Designing a minibinder for a bacterial dodecin

How can a small helical protein hold on to a surface made largely of β-strands? This site on the bacterial flavoprotein dodecin mixes aromatic side chains that favor burial with charges and backbone groups that need polar partners once water is displaced.

The target sequence is: MKGEEKMGNTFQLIEVVGVSTVSFSDAVKVALDEANKDNKVSWFEVIEQRGRINSKGEIEFQVTVKIGKKN

The starting binder, a 90-residue miniprotein, is: SEEVDEEIERAVRALARRYGSDQVYDIVQLSIKAARDNDVPEPIMRRVLRRNILSAVRQAAAANGSSVSDAEIRRDAEALLRLLVRILSQ

Modelled complex:
């Protein structure tokens, strides 16, 4: 392998569920921050947004995010 | 450029205001940032922007009990998408 920059022609796809008691957008940020710990996130798709009431009676915002990561 | 950034900001804020949702603003701006910051193949960029705009707007309309039709939501999302594709393809 040459010492040149790796070509970005392939991507790994992962799905992450972000959870937040603040908002859907915060749930997305939670998911992205976790996935981007290796600094390889290139894009994200919001697949599904859900809300539930947790055991404390709080609204829990949940988002399923499909994330494209550079290889 | 500052003029491009201001045009994007105006368009996204207008959409967020129409649907009464700061979450529309946040999710759409995150999507635009990802598209601008990364070397994403154009067909993927177009698909994910469309999906994220629609998802955010549909959620906002549902949360607000809006009587806005899904056809109108799709029209608004397509208008923003057309603007973004034009700008990001330059």
């Amino acid at each position: 392998m040459k010492g040149e920059e790796k070509m970005g022609n392939t991507f790994q796809l992962i799905e992450v569920v972000g959870v937040s008691t603040v908002s859907f957008s915060d749930a997305v940020k939670v998911a992205l921050d976790e996935a981007n710990k290796d600094n390889k996130v290139s894009w994200f798709e919001v697949i599904e947004q859900r809300g539930r009431i947790n055991s404390k009676g709080e609204i829990e915002f949940q988002v399923t995010v499909k994330i494209g990561k550079k290889n | 450029s500052e003029e491009v950034d201001e045009e994007i900001e105006r368009a996204v804020r207008a959409l967020a205001r129409r649907y009464g949702s700061d979450q529309v603003y946040d999710i759409v701006q995150l999507s635009i940032k990802a598209a601008r910051d990364n070397d994403v193949p154009e067909p993927i960029m177009r698909r994910v922007l469309r999906r994220n705009i629609l998802s955010a707007v549909r959620q906002a309309a549902a949360a607000n009990g809006s009587s806005v039709s899904d056809a109108e939501i799709r029209r608004d999302a397509e208008a923003l998408l057309r603007l973004l594709v034009r700008i990001l393809s330059q």

Nothing here has been measured: every structure and outcome is a computed prediction. Each round changes the template, the best binder so far. Residues not marked as the target's belong to the binder.

Q: Pro41, in a binder loop, only grazes target Phe11. What does P41I do?

A: It is predicted to destabilize the complex. Ile41 finds no lasting partner, and although Arg51 gains contact with target Ile47, the backbone hydrogen bond between Ser55 and target Gln49 disappears. Proline may help shape the loop.

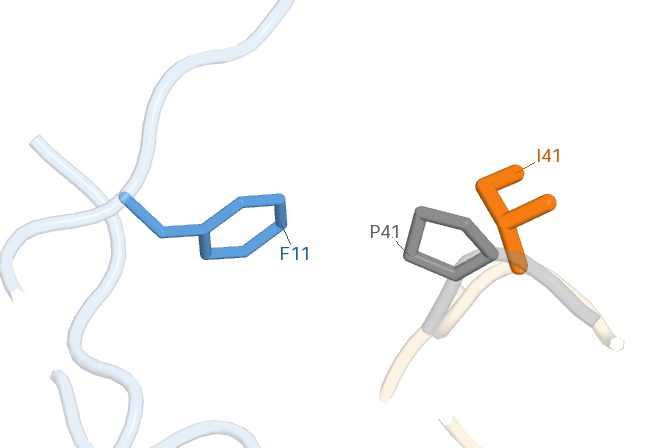
P41I beside target Phe11, with the old side chain gray, the new one orange and the target's residues blue. The close-ups each come from a single predicted structure, whose polar contacts are dashed; some don't hold up in repeat predictions, and the text doesn't count them.

Q: Asn38, in the same loop, rests on target Ser42 and hydrogen-bonds to its backbone. How does N38R fare?

A: Predicted affinity decreases. Arg38 makes no stable contact, and the Ser55 bond is again lost. Arginine is probably too long for this close approach.

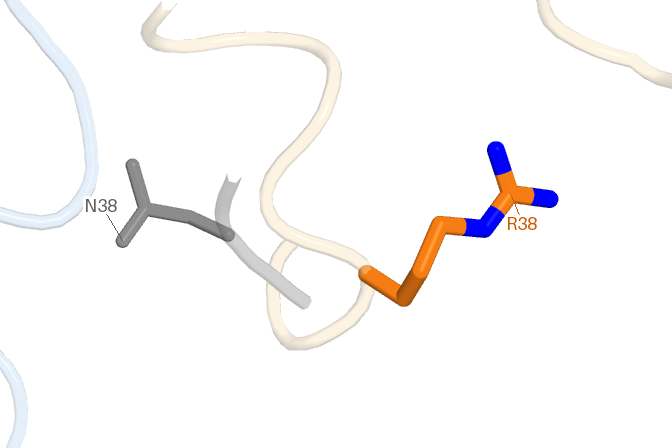
N38R, with the old binder laid onto the new pose and no target residue near enough to draw.

Q: In helix 2, Gln23 bonds to the backbone of target Phe24 and Ser25, and Leu30 touches target Lys29 and Phe44. In helix 3, Asn52 bonds to the backbone of target Phe44 and Val46. What follows from Q23N/L30Y/N52H?

A: The calculation strongly disfavors it and yields no reliable binding geometry. Histidine may be unable to reproduce the amide's pairing with the strand, but any of the three changes could be responsible.

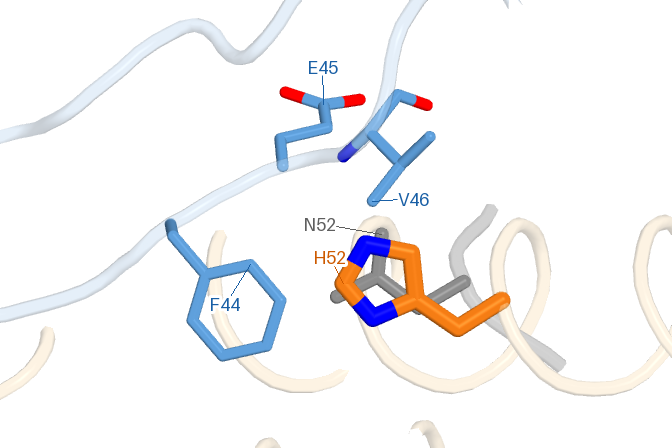
N52H with target Phe44, Glu45 and Val46.

Q: Besides the Gln23 bonds, the template has Ser31 brushing target Phe44 and Arg51 in a salt bridge with target Glu45. What about Q23M/S31K/R51H?

A: The modelled interface deteriorates sharply, and the binder's placement becomes uncertain. Methionine cannot replace glutamine's hydrogen bonds and histidine is mostly uncharged, so lost polar pairing is a plausible cause.

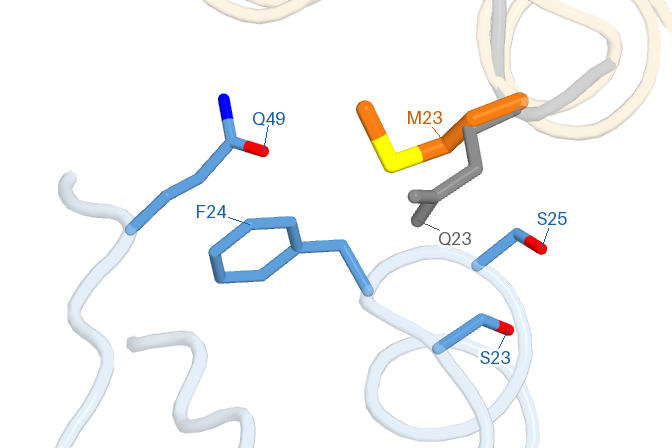
Q23M laid onto the earlier design's pose, with target Ser23, Phe24, Ser25 and Gln49.

Q: Asn38 bonds to the backbone of target Ser42. What is the effect of N38S?

A: It is predicted to be deleterious. Ser38 keeps the bond and Ala34 gains contact with target Phe44, but Ser55 loses its bond to target Gln49. The local contacts do not explain the result.

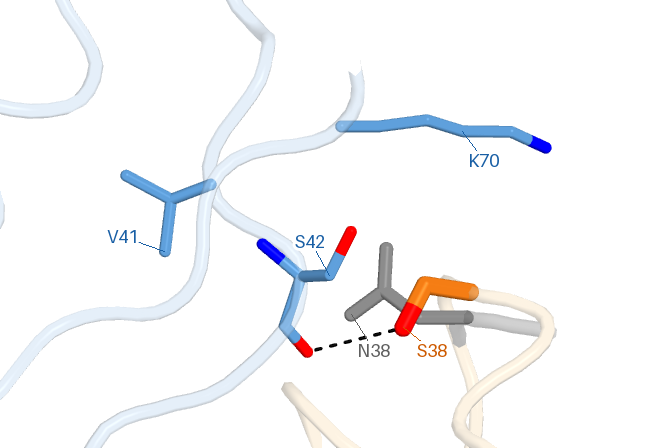
N38S with target Val41, Ser42 and Lys70.

Q: Leu30 and Asn52 both touch target Phe44, with Asn52 also bonding to the strand, while Ser55 lies against target Val46. How does L30W/N52M/S55F compare?

A: Predicted affinity falls steeply. Trp30 meets target Leu32 and Phe44, Met52 lies along the strand, and Phe55 spreads across target Phe24, Val28 and their neighbors. Yet the hydrogen bonds at 52 and 55 vanish, and Gln23 leaves target Phe24. Extra nonpolar contact apparently cannot repay those losses.

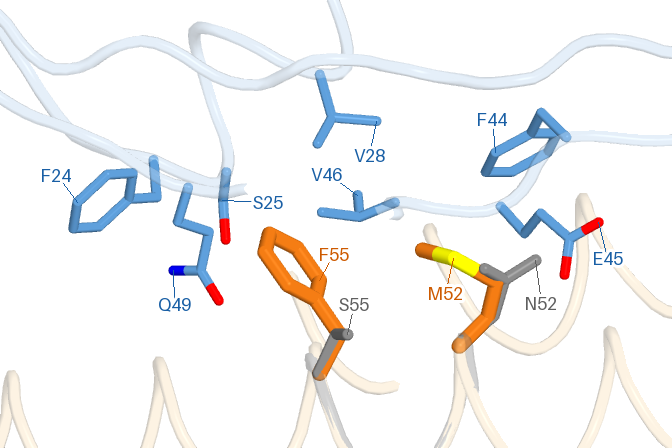
S55F and N52M, with the old binder laid onto the new pose, near target Phe24, Val28, Phe44, Val46 and Gln49.

Q: Val40, in the loop, sits against target Trp43. What does V40M do?

A: The calculation disfavors it. Met40 still touches that ring and Arg51 reaches target Ile47, but the Ser55 bond is lost. Compact valine may seat the loop better than flexible methionine.

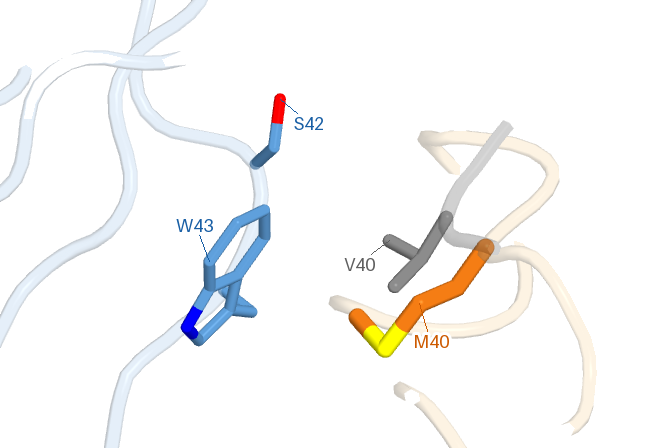
V40M with target Ser42 and Trp43.

Q: Gln23 bonds to the target backbone, Arg47 pairs with target Glu45, and Ser55 contacts target Val46 and Gln49. What happens with Q23L/R47F/S55A?

A: It is predicted to destabilize the complex severely, leaving no trustworthy arrangement. All three changes remove polar side chains, which probably strands polar target groups, though their shares cannot be separated.

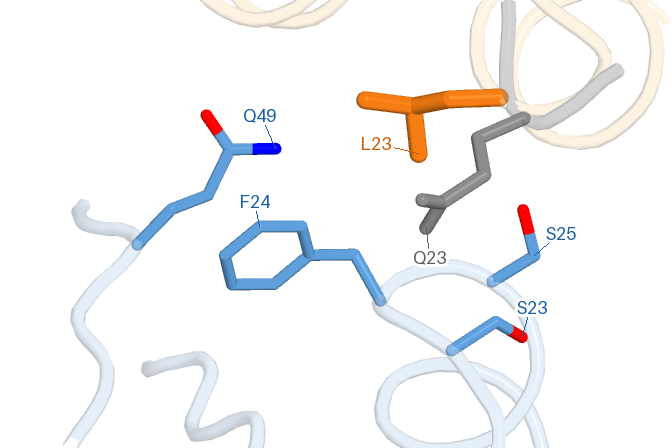
Q23L with target Ser23, Phe24, Ser25 and Gln49.

Q: Along helix 3, Arg51 pairs with target Glu45, Ser55 touches target Val46, and Gln59 lies on target Phe24 and Gln49. How does R51N/S55Y/Q59F fare?

A: The modelled interface deteriorates. Asn51 hydrogen-bonds to target Glu45, Tyr55 bonds to the backbone of target Gln49, and Phe59 keeps glutamine's partners. Trading a salt bridge for a neutral bond may contribute, as may the added bulk.

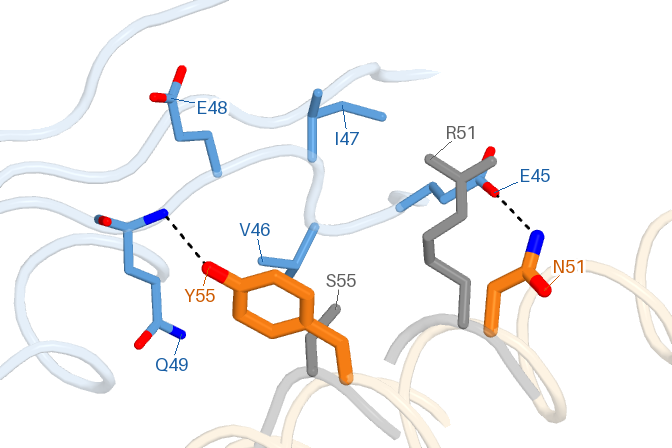
S55Y and R51N with target Glu45, Val46, Ile47, Glu48 and Gln49.

Q: Asp26 hydrogen-bonds to target Ser25, Leu30 covers target Phe44, and Arg51 pairs with target Glu45. What comes of D26E/L30V/R51F?

A: The set is predicted to be highly deleterious, and no dependable pose emerges. A longer acid, a shorter hydrophobe and a lost charge could each disturb the fit.

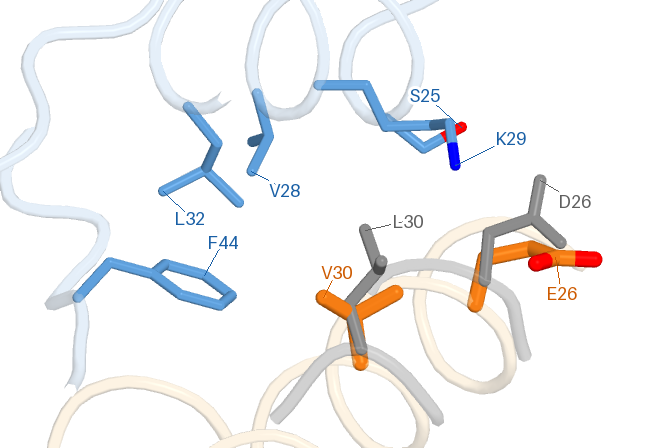
L30V and D26E with target Ser25, Val28, Lys29, Leu32 and Phe44.

Q: Ser31 makes only glancing contact with target Phe44. What does S31W do?

A: Predicted affinity decreases greatly. Trp31 lies on target Trp43 and Phe44, and Ile27 and Leu30 gain contact with target Val28, but Gln23 loses its hold on target Ser23 and Phe24. The large ring seems to shift helix 2 out of position.

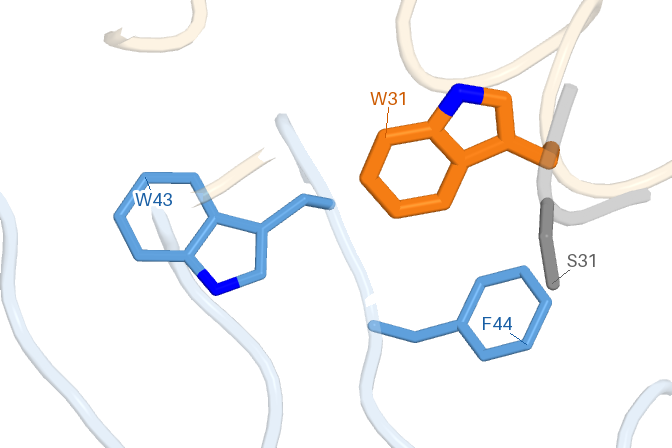
S31W with target Trp43 and Phe44.

Q: Val48, in helix 3, presses on target Trp43 and Glu45. What about V48A?

A: It is predicted to stabilize the complex and becomes the template. Ala48 only skims the strand, while Ile27 gains target Val28 and Ala34 gains target Phe44; Gln23 gives up target Ser23. Less bulk here may let the helices settle more snugly.

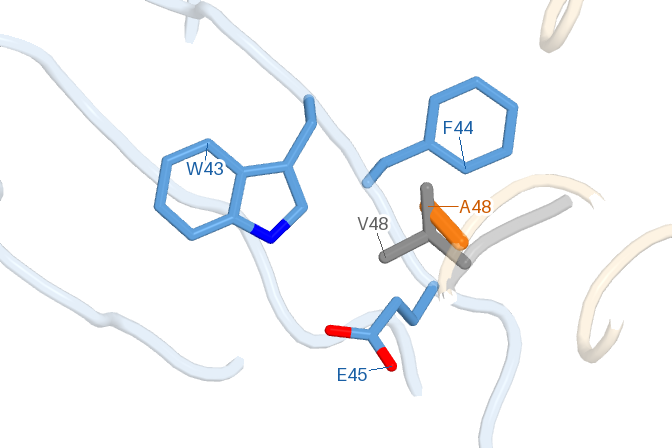
V48A with target Trp43, Phe44 and Glu45.

Q: Ala63, farther along helix 3, has no persistent target contact. What is the effect of A63Q?

A: It is predicted to be neutral, so the template stays. Gln63 also finds no partner, consistent with a position outside the interface.

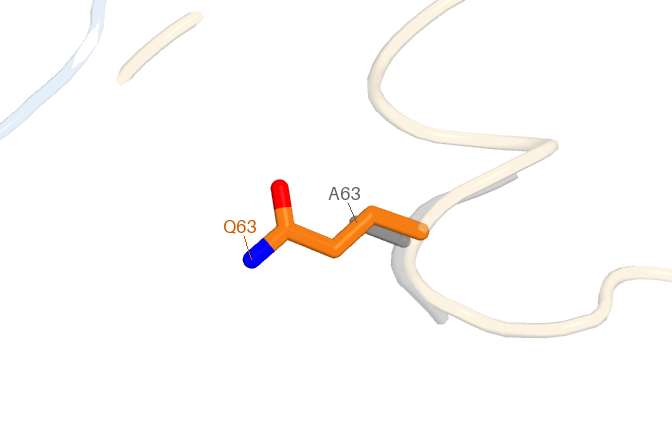
A63Q, with no target residue near enough to draw.

Q: Asp39, in the loop, lightly touches target Met7. How does D39S fare?

A: Predicted affinity is essentially unchanged, and the change is not kept. Ser39 merely brushes target Phe11, suggesting that this position contributes little in this template.

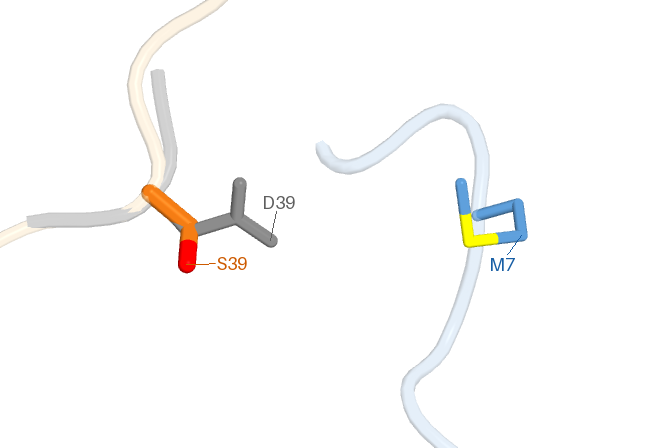
D39S with target Met7.

Q: Arg47 and Arg51 both pair with target Glu45, and Asn52 bonds to the neighboring backbone. What follows from R47Y/R51S/N52F?

A: The calculation heavily disfavors it and cannot place the binder with confidence. Removing both charges and the amide together probably leaves this strand without polar partners.

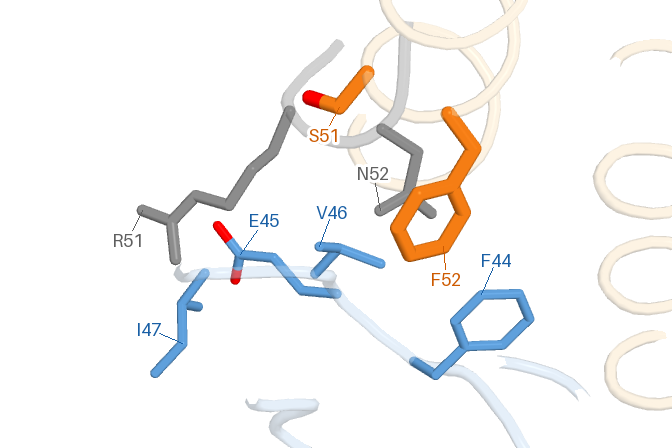
N52F and R51S with target Phe44, Glu45, Val46 and Ile47.

Q: Gln23 bonds to the backbone of target Phe24 and Ser25, Ala34 touches target Phe44, and Pro41 now rests on target Phe11. What does Q23E/A34M/P41A do?

A: The modelled interface is about as good as before, and the template stands. Glu23 keeps the backbone bonds and adds one to the side chain of target Ser25, while Met34 reaches target Leu32 and the stretch from Val41 to Phe44. However, Ala41 leaves target Phe11 and Ile27 leaves target Val28, so gains and losses may cancel.

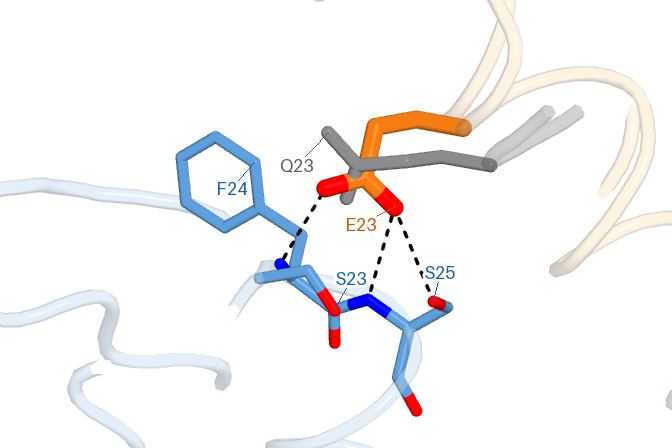
Q23E with target Ser23, Phe24 and Ser25.

Q: Gln23 and Asp26 both hydrogen-bond to target Ser25, and Asn38 to target Ser42. How does Q23D/D26N/N38S compare?

A: The modelled interface improves, and these changes are carried forward. Asp23 bonds to both the backbone and side chain of target Ser25, while Asn26 and Ser38 preserve their predecessors' bonds. Val40 takes over target Phe11 from Pro41, and Arg47 comes near the like charge of target Lys66. Aspartate suits the exposed NH groups at the start of a helix, which may explain the gain. No change is isolated here, however, and N38S alone was disfavored on the earlier template.

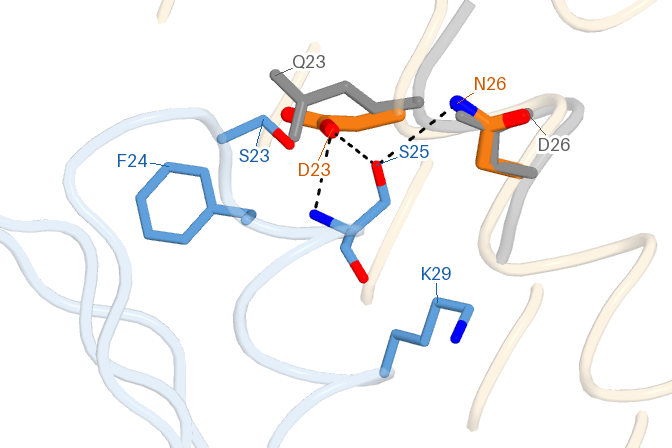
Q23D and D26N with target Ser23, Phe24, Ser25 and Lys29.

The best design overall carries Q23D/D26N/N38S/V48A. Its interface is modelled with confidence, and its predicted affinity is far above that of the start.

Its sequence is: SEEVDEEIERAVRALARRYGSDDVYNIVQLSIKAARDSDVPEPIMRRALRRNILSAVRQAAAANGSSVSDAEIRRDAEALLRLLVRILSQ

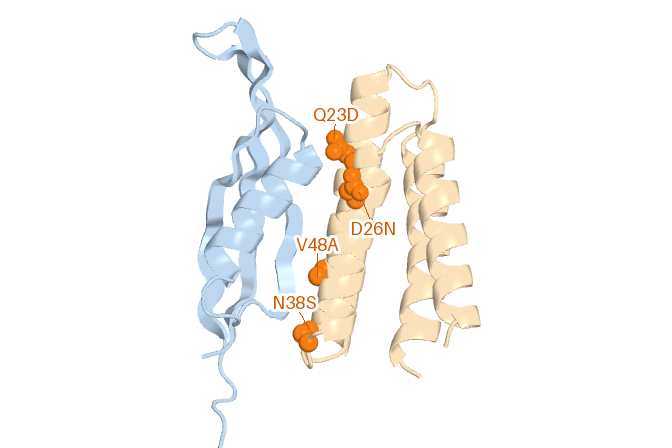
The final complex, with the target pale blue, the binder pale orange and side chains that differ from the start as orange spheres.

For this target, the predictions favor polar anchors around closely fitted nonpolar patches. Short polar residues at binder positions 23 and 26 engage target Ser25, and a small hydrogen-bonding residue at 38 meets target Ser42. Asn52 and Ser55 bond along the target strand from Phe44 to Gln49, with Gln59 resting on target Phe24. Arg47 pairs with target Glu45, and Asp39 with target Lys70 in the final model. Arg51 has no steady contact there, though every set that replaced it was disfavored.

The favored packing uses modest side chains: Ile27 on target Val28; Leu30, Ser31 and Ala34 on target Phe44; and Val40 and Ile44 on target Trp43. Alanine is preferred to valine at 48. The calculations argue against tryptophan at 31, long side chains at 38 and 40, and isoleucine at 41. They also disfavor exchanging the polar anchors for hydrophobic groups, although that lesson rests on combined changes.